Nanobody mutations against fluoroacetyl-CoA thioesterase

The target, fluoroacetyl-CoA thioesterase from Alphaproteobacteria: MVQTLEVGATHTLDVLVTDANTAAHLAENGETLPPVFATPFMLAAMERACAAILSTTLEDGDVSVGAKIDVSHVAPSPVGVEVLTTARFTDREGPLYWFDVSAKDPGGLIGKGRIARAILSMDNLMARAEVRR

The starting nanobody: QVQLVESGGGLAKPGGSLRLSCVATGTSVKYAYMGWYRQAPGKDRELVAEILHNGQTGYADSVKGRFTISRDDAKNAVYLQMSDLKSEDTAVYYCNIIDPFGGGGGVGMDTYWGQGTRVTVSS

Structure prediction before any mutation:
Amino acid sequence: MVQTLEVGATHTLDVLVTDANTAAHLAENGETLPPVFATPFMLAAMERACAAILSTTLEDGDVSVGAKIDVSHVAPSPVGVEVLTTARFTDREGPLYWFDVSAKDPGGLIGKGRIARAILSMDNLMARAEVRR
Amino acid sequence: QVQLVESGGGLAKPGGSLRLSCVATGTSVKYAYMGWYRQAPGKDRELVAEILHNGQTGYADSVKGRFTISRDDAKNAVYLQMSDLKSEDTAVYYCNIIDPFGGGGGVGMDTYWGQGTRVTVSS
Repeated sequence: MVQTLEVGATHTLDVLVTDANTAAHLAENGETLPPVFATPFMLAAMERACAAILSTTLEDGDVSVGAKIDVSHVAPSPVGVEVLTTARFTDREGPLYWFDVSAKDPGGLIGKGRIARAILSMDNLMARAEVRR
Repeated sequence: QVQLVESGGGLAKPGGSLRLSCVATGTSVKYAYMGWYRQAPGKDRELVAEILHNGQTGYADSVKGRFTISRDDAKNAVYLQMSDLKSEDTAVYYCNIIDPFGGGGGVGMDTYWGQGTRVTVSS
């Protein structure tokens, strides 16, 4: 099969929890949400870690995009701590690149799961998006 | 309503050649992931050749150097040229398209499948 990426390739990102990436910051219309690291920002860090690994194999004109997310967020992280997010490439199924992902704060594991991303032509992706207008 | 129609299977002698065709309707093959799979009696379906969105090709070790996958955008078709056929190549061959953003198409390797074409290599 096409092998442009070694199984077990890893990348780690650190994210400081601030007021701006808490669930409380996302609250609108009188919603009450807690001032802890928001799940969407944990997922974004996980996706960024996966994308960083894929960037080593991208050809000119290609882009990676999120495709599937199966992740649990299992602990709250307070403002002021750093969250370390690690992705590890496990396998490719057709156009899907699969990663084990985890996130940790000083108290231990806060999230883990699996993410798939696809590599597509940027031009084809944008044309498919434009058709939706 | 993506449909894939395989053809070109049949009976071959060891050392012979066959060319399988997969014609797609309802989607374009030009930027798609496409694969050829085979399933021998009593065995699991296995990927034997693939072509990525950018035209890169890959092969299983058991067929490398003997099989060639290609894509013809004008005919909206994918081909598998099989040469130096062996008895262990006997199987039903299926083509497959995976579209990571299509309806129901983002999970697993079974998004759009053809009906299969039988290849028999007998000594």

Residues are numbered sequentially along each chain, not by an antibody scheme. The target's site comprised its N-terminal Met1 and Val2, a loop carrying Gly94 and Pro95, a nonpolar patch around Val65, Ala118, Leu120 and Leu125, and the charged Glu59, Asp62, Arg92 and Arg128. The nanobody's CDR2 lay along the N-terminus, CDR1 met the loop, and CDR3 covered the patch. All structures and binding outcomes here were computed, not measured.

1. With valine in place of Pro100 and tyrosine in place of Phe101, both in CDR3, the nanobody was predicted to bind more tightly. Val100 kept the proline's contact with target Ala118 and traded Leu120 for Pro95. Tyr101 still lay against target Val65, Leu120 and Leu125, gave up packing on Arg128, and hydrogen-bonded to the Gly66 backbone. Its hydroxyl plausibly added a polar anchor while the ring covered the patch, though neither mutation was tested alone. Both were carried forward.

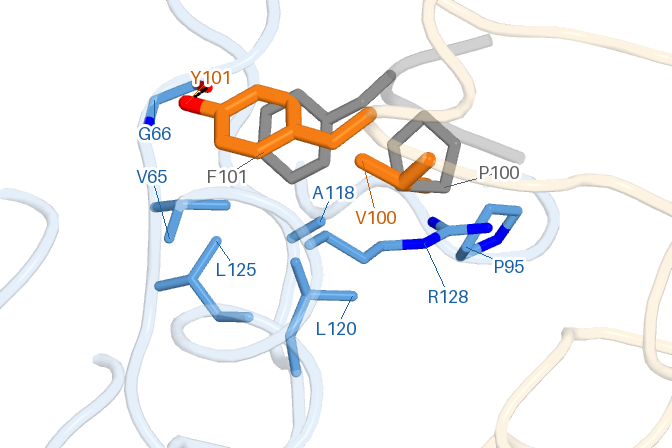
Tyrosine in place of Phe101 and valine in place of Pro100 near target Val65, Gly66, Pro95 and Leu120, with old side chains gray, new ones orange and target residues blue. These views use one predicted model apiece and draw its polar contacts as dashes; only those that persist from model to model count as bonds in the text.

2. Arginine in place of Lys30 and tryptophan in place of Tyr33 in CDR1, with histidine in place of Ile98 in CDR3, made the modelled interface deteriorate. Trp33 added target Arg92 and Tyr97 to the tyrosine's Gly94 and Pro95 contacts, and His98 reached Gly94 as well as Pro95. Position 30 still made no lasting contact. In CDR2, His53 lost target Ile119 and Asn54 lost its hydrogen bond to target Glu59, perhaps offsetting the gains.

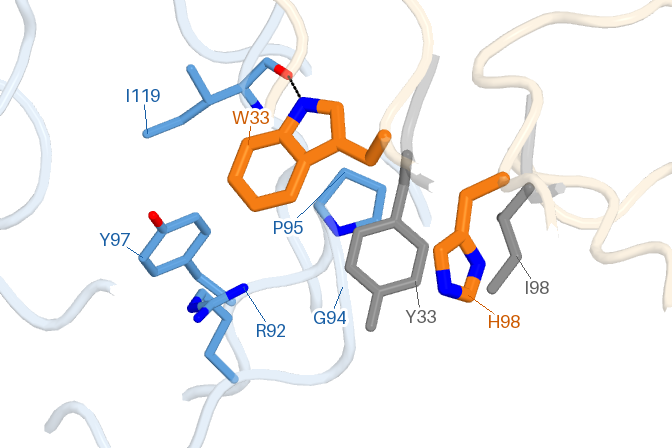
Tryptophan in place of Tyr33 and histidine in place of Ile98, near target Arg92, Gly94, Pro95 and Tyr97.

3. A variant with only tryptophan in place of Tyr33 and histidine in place of Ile98 was also expected to be a weaker binder than the best design so far. Both rings packed as in variant 2, and His53 again lost target Ile119. The setback therefore did not require Arg30, and new CDR3 contacts elsewhere did not prevent it.

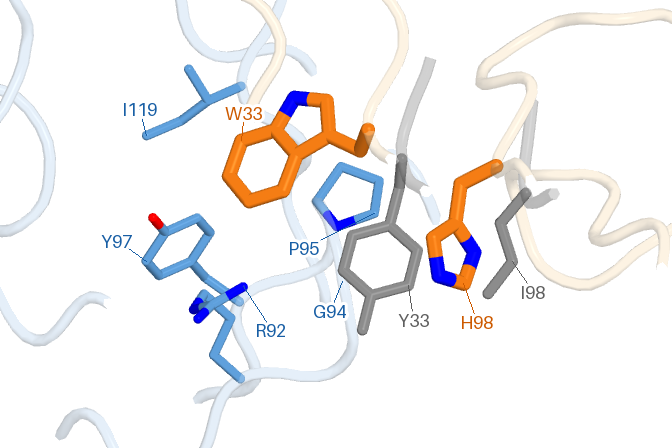
Tryptophan in place of Tyr33 and histidine in place of Ile98, beside target Gly94, Pro95, Tyr97 and Ile119.

4. Given arginine in place of Lys30, glycine in place of Tyr31 and tryptophan in place of Tyr33, the modelled interface improved. Gly31 gave up the tyrosine's packing on target Asn124, Arg30 grazed Asn124 and Arg128, and Trp33 rested on Gly94 and Pro95 as Tyr33 had. In CDR3, Val107 gained target Lys68 while Met109 lost target Leu96. Removing one bulky ring may have let CDR1 accommodate a larger one nearby, but the contacts did not settle this. All three mutations were kept.

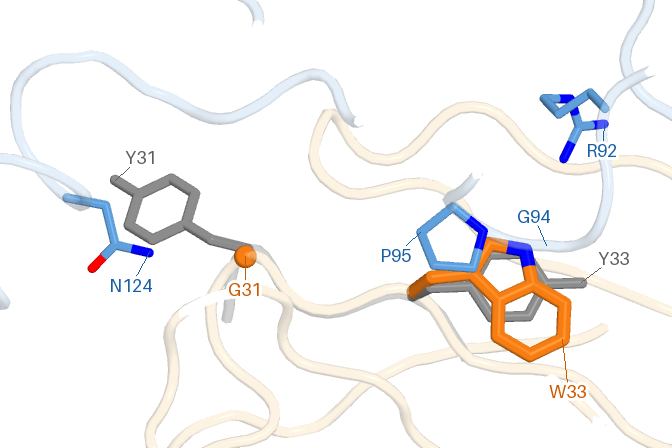
Tryptophan in place of Tyr33 and glycine in place of Tyr31, near target Gly94, Pro95 and Asn124.

5. Methionine in place of Trp33, with tryptophan in place of both Tyr101 and Gly102, was predicted to bind far more weakly. No reliable pose emerged, so new contacts could not be read. The variant removed the ring on target Gly94 and Pro95 and the hydroxyl beside Gly66, and two adjacent tryptophans may have overfilled the patch.

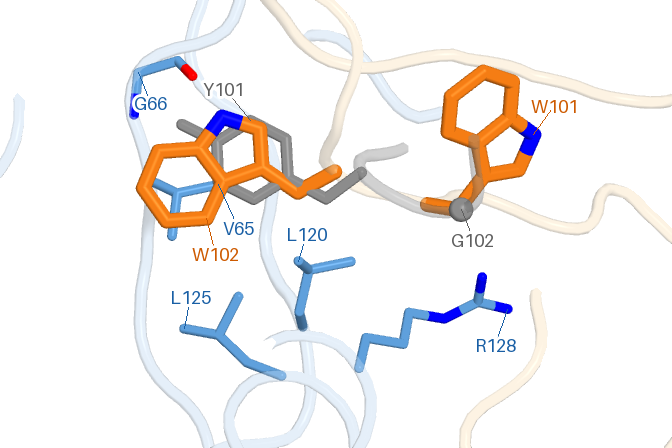
Tryptophan in place of both Tyr101 and Gly102, with target Val65, Gly66, Leu120, Leu125 and Arg128.

6. The modelled interface deteriorated with aspartate in place of Leu52 and leucine in place of Gln56 in CDR2, plus tyrosine in place of Met109. Both CDR2 positions let go of target Val2, a nonpolar residue poorly suited to aspartate. Tyr109 met target Leu96 instead of Glu93 and Gly94. Framework Leu47 also lost target Met1, and the nanobody's Glu50 lost its bond to the Val2 backbone, suggesting a looser hold on the N-terminus.

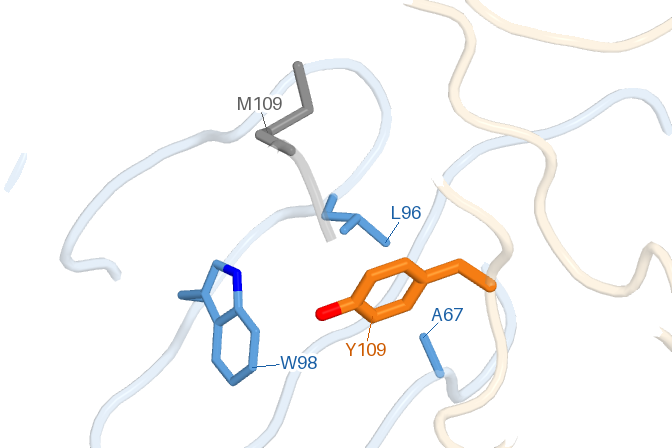
Tyrosine in place of Met109 near target Ala67, Leu96 and Trp98, with the old binder laid onto the new pose.

7. Glycine in place of Asn54, serine in place of Thr57 and methionine in place of Ile98 gave a variant expected to be a weaker binder. Gly54 had no side chain to hydrogen-bond with target Glu59, and Ser57, like the threonine, only brushed Val2. Met98 added target Leu96 to its Pro95 contact, while Val107 lost target Lys68. The lost contacts may have outweighed the new nonpolar packing.

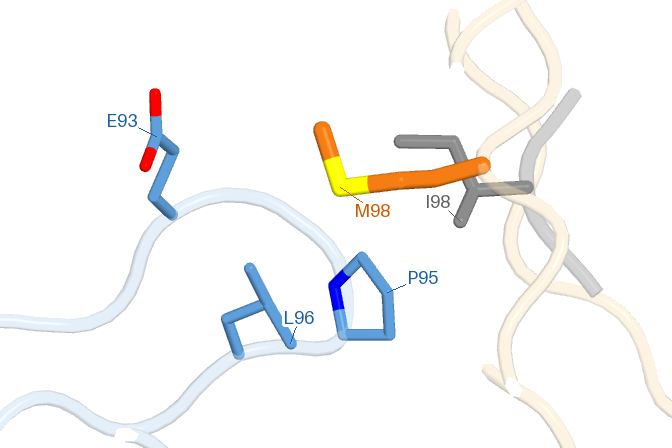
Methionine in place of Ile98, near target Glu93, Pro95 and Leu96.

8. With isoleucine in place of Tyr101, glutamine in place of Gly102 and asparagine in place of Met109, the nanobody was predicted to bind more weakly. Ile101 retained target Leu120 and Leu125 and met Arg128, but lost Val65 and the Gly66 hydrogen bond. Gln102 only skimmed target Arg128, and Asn109 left Glu93 and Gly94. A short aliphatic side chain probably could not span the patch as tyrosine did.

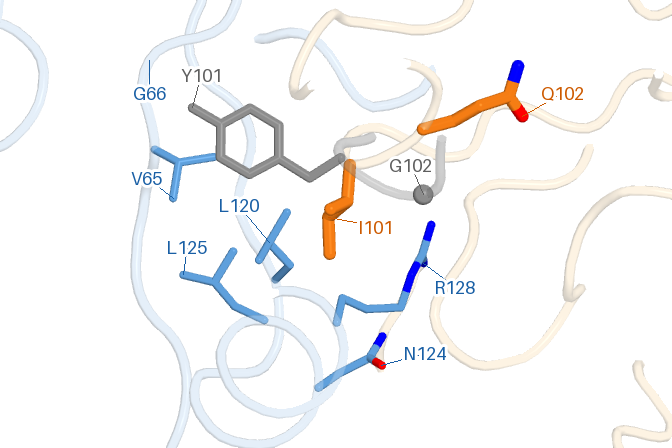
Isoleucine in place of Tyr101 and glutamine in place of Gly102, near target Val65, Gly66, Leu120, Leu125 and Arg128.

9. Lysine in place of Trp33, tyrosine in place of Asp99 and aspartate in place of Val107 caused the modelled interface to deteriorate sharply. Lys33 still touched target Gly94 and Pro95, but offered no flat ring and put positive charge near Arg92. Neutral Tyr99 forfeited the salt bridge to target Arg128, and Tyr101 lost target Leu120. A new salt bridge from Asp107 to target Lys68 evidently did not compensate.

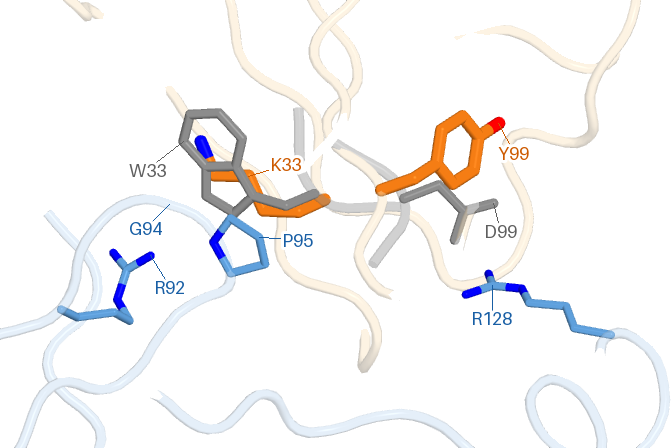
Lysine in place of Trp33 and tyrosine in place of Asp99, near target Arg92, Gly94, Pro95 and Arg128.

10. A variant with histidine in place of Trp33, tyrosine in place of Gly58 and leucine in place of Met109 was expected to be a much weaker binder. Its position on the target was too uncertain to assign contacts. Histidine offered less surface for target Gly94 and Pro95, and tyrosine may have crowded Met1 and Val2, which Gly58 had just brushed.

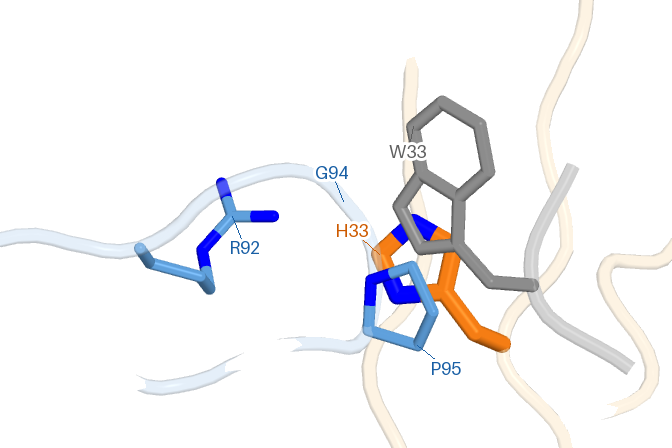
Histidine in place of Trp33, with target Arg92, Gly94 and Pro95.

11. Valine in place of Glu50, lysine in place of Asn54 and phenylalanine in place of Val100 were together predicted to weaken binding greatly. Again there was no dependable pose. Valine could replace neither Glu50's salt bridge to target Arg92 nor its hydrogen bond to the Val2 backbone. Asn54's bond to target Glu59 was also removed, and phenylalanine may have been too large between Pro95 and Ala118.

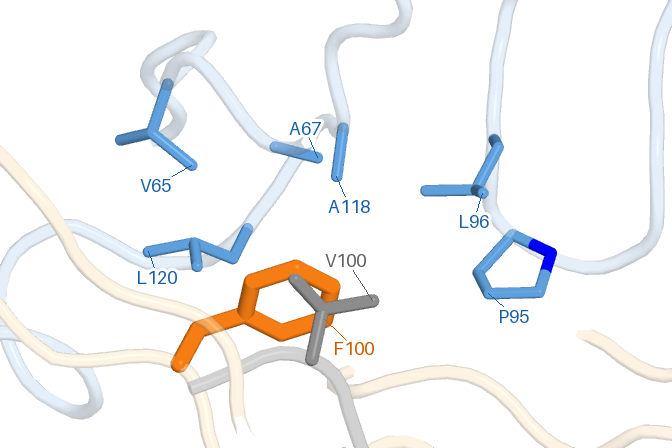
Phenylalanine in place of Val100, with target Pro95, Leu96, Ala118 and Leu120.

12. With histidine in place of Ile98, glutamine in place of Met109 and serine in place of Thr111, the nanobody was predicted to bind more tightly. His98 packed against target Leu96 as well as Pro95. Gln109 left target Glu93 and Gly94, Val107 left Lys68, and position 111 stayed off the target. Since His98 had accompanied setbacks in variants 2 and 3, its value may depend on neighbours such as positions 31 and 109. All three mutations were carried forward.

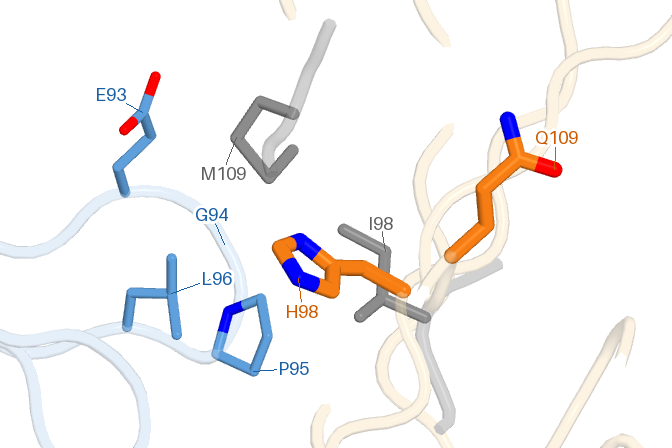
Histidine in place of Ile98 and glutamine in place of Met109, near target Glu93, Gly94, Pro95 and Leu96.

13. The modelled interface deteriorated greatly with histidine in place of Tyr59, serine in place of Val100 and histidine in place of Tyr101. The nanobody shifted, though His59 kept the backbone hydrogen bond to target Met1. Ser100 lost target Pro95, Ala118 and a backbone bond to Arg128. His101 abandoned target Val65, Gly66, Leu120 and Leu125 to hydrogen-bond with Arg128. These smaller, polar side chains seemed ill suited to the nonpolar patch.

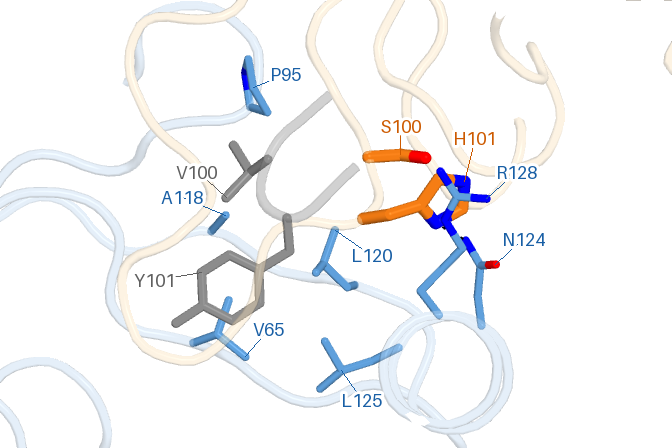
Histidine in place of Tyr101 and serine in place of Val100, near target Val65, Pro95, Ala118, Leu120 and Arg128.

14. Threonine in place of Leu52 and lysine in place of Thr57 produced what was expected to be a far weaker binder. Thr52 still packed on target Val2, and Lys57 grazed it as before. His98 lost target Leu96, while CDR2 gained contacts elsewhere. Threonine offers less nonpolar surface than leucine, but the contacts did not explain so large a drop.

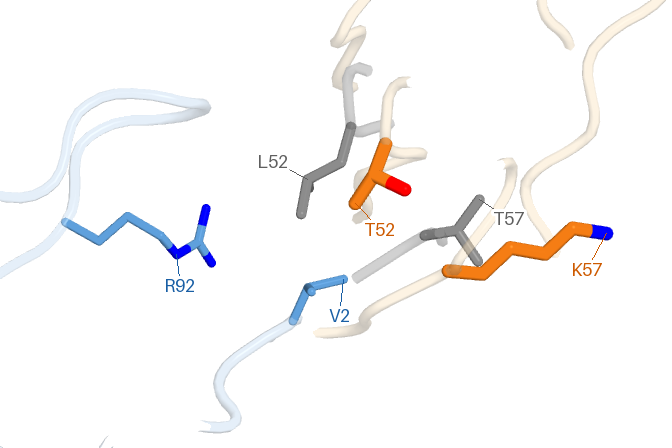
Threonine in place of Leu52 and lysine in place of Thr57, near target Val2 and Arg92.

15. With isoleucine in place of Leu52, aspartate in place of Gln56 and glutamate in place of Tyr101, the nanobody was predicted to bind much more weakly. Ile52 kept target Val2, but Asp56 lost it and sat near the like-charged target Glu59. Glu101 left the patch and only brushed target Arg128. The pose moved, and Asp99 lost its salt bridge to that arginine. Charge repulsion and lost nonpolar packing probably both contributed.

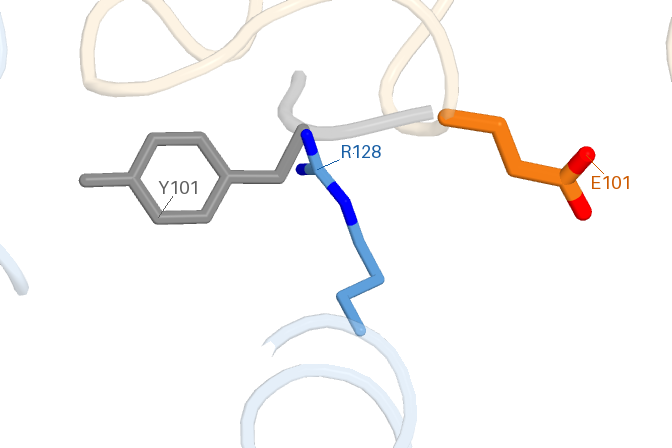
Glutamate in place of Tyr101 near target Arg128, with the old binder laid onto the new pose.

The best design overall was variant 12, which combined the mutations of variants 1, 4 and 12. It had a confidently modelled interface and was predicted to bind far more tightly than the starting nanobody.

Its sequence: QVQLVESGGGLAKPGGSLRLSCVATGTSVRGAWMGWYRQAPGKDRELVAEILHNGQTGYADSVKGRFTISRDDAKNAVYLQMSDLKSEDTAVYYCNIHDVYGGGGGVGQDSYWGQGTRVTVSS

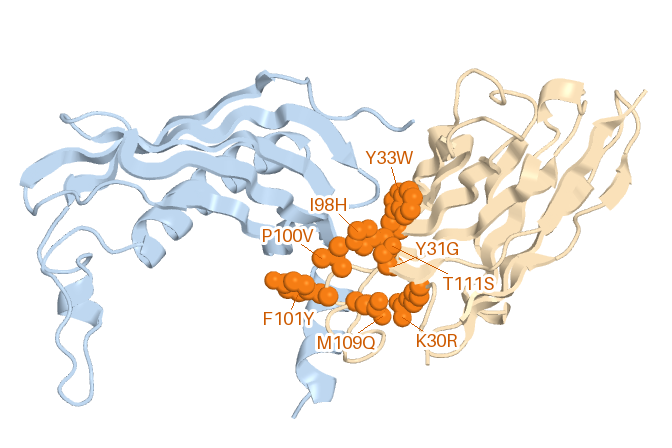
The final complex, with the target pale blue, the nanobody pale orange and the side chains that differ from the start as orange spheres.

Because mutations came in groups, the preferences at single positions remain inferences. In CDR3, the predictions favor tyrosine at 101 to cover target Val65, Leu120 and Leu125 and bond to Gly66, a compact nonpolar valine at 100 against Pro95 and Ala118, and aspartate at 99 opposite Arg128. At the target's Gly94–Leu96 loop they favor a large ring at nanobody position 33 and histidine at 98, in the company of Arg30, Gly31, Gln109 and Ser111. In CDR2 they favor keeping Glu50 for target Arg92 and the N-terminus, Leu52 and Gln56 against target Val2, and Asn54 bonded to target Glu59. His53, never mutated, also held target Asp62, Ile119 and Leu120. The predictions argue against small polar or charged residues on the nonpolar patch, extra bulk at nanobody positions 100–102, an acid at 56, and giving up the salt bridges to the target's arginines.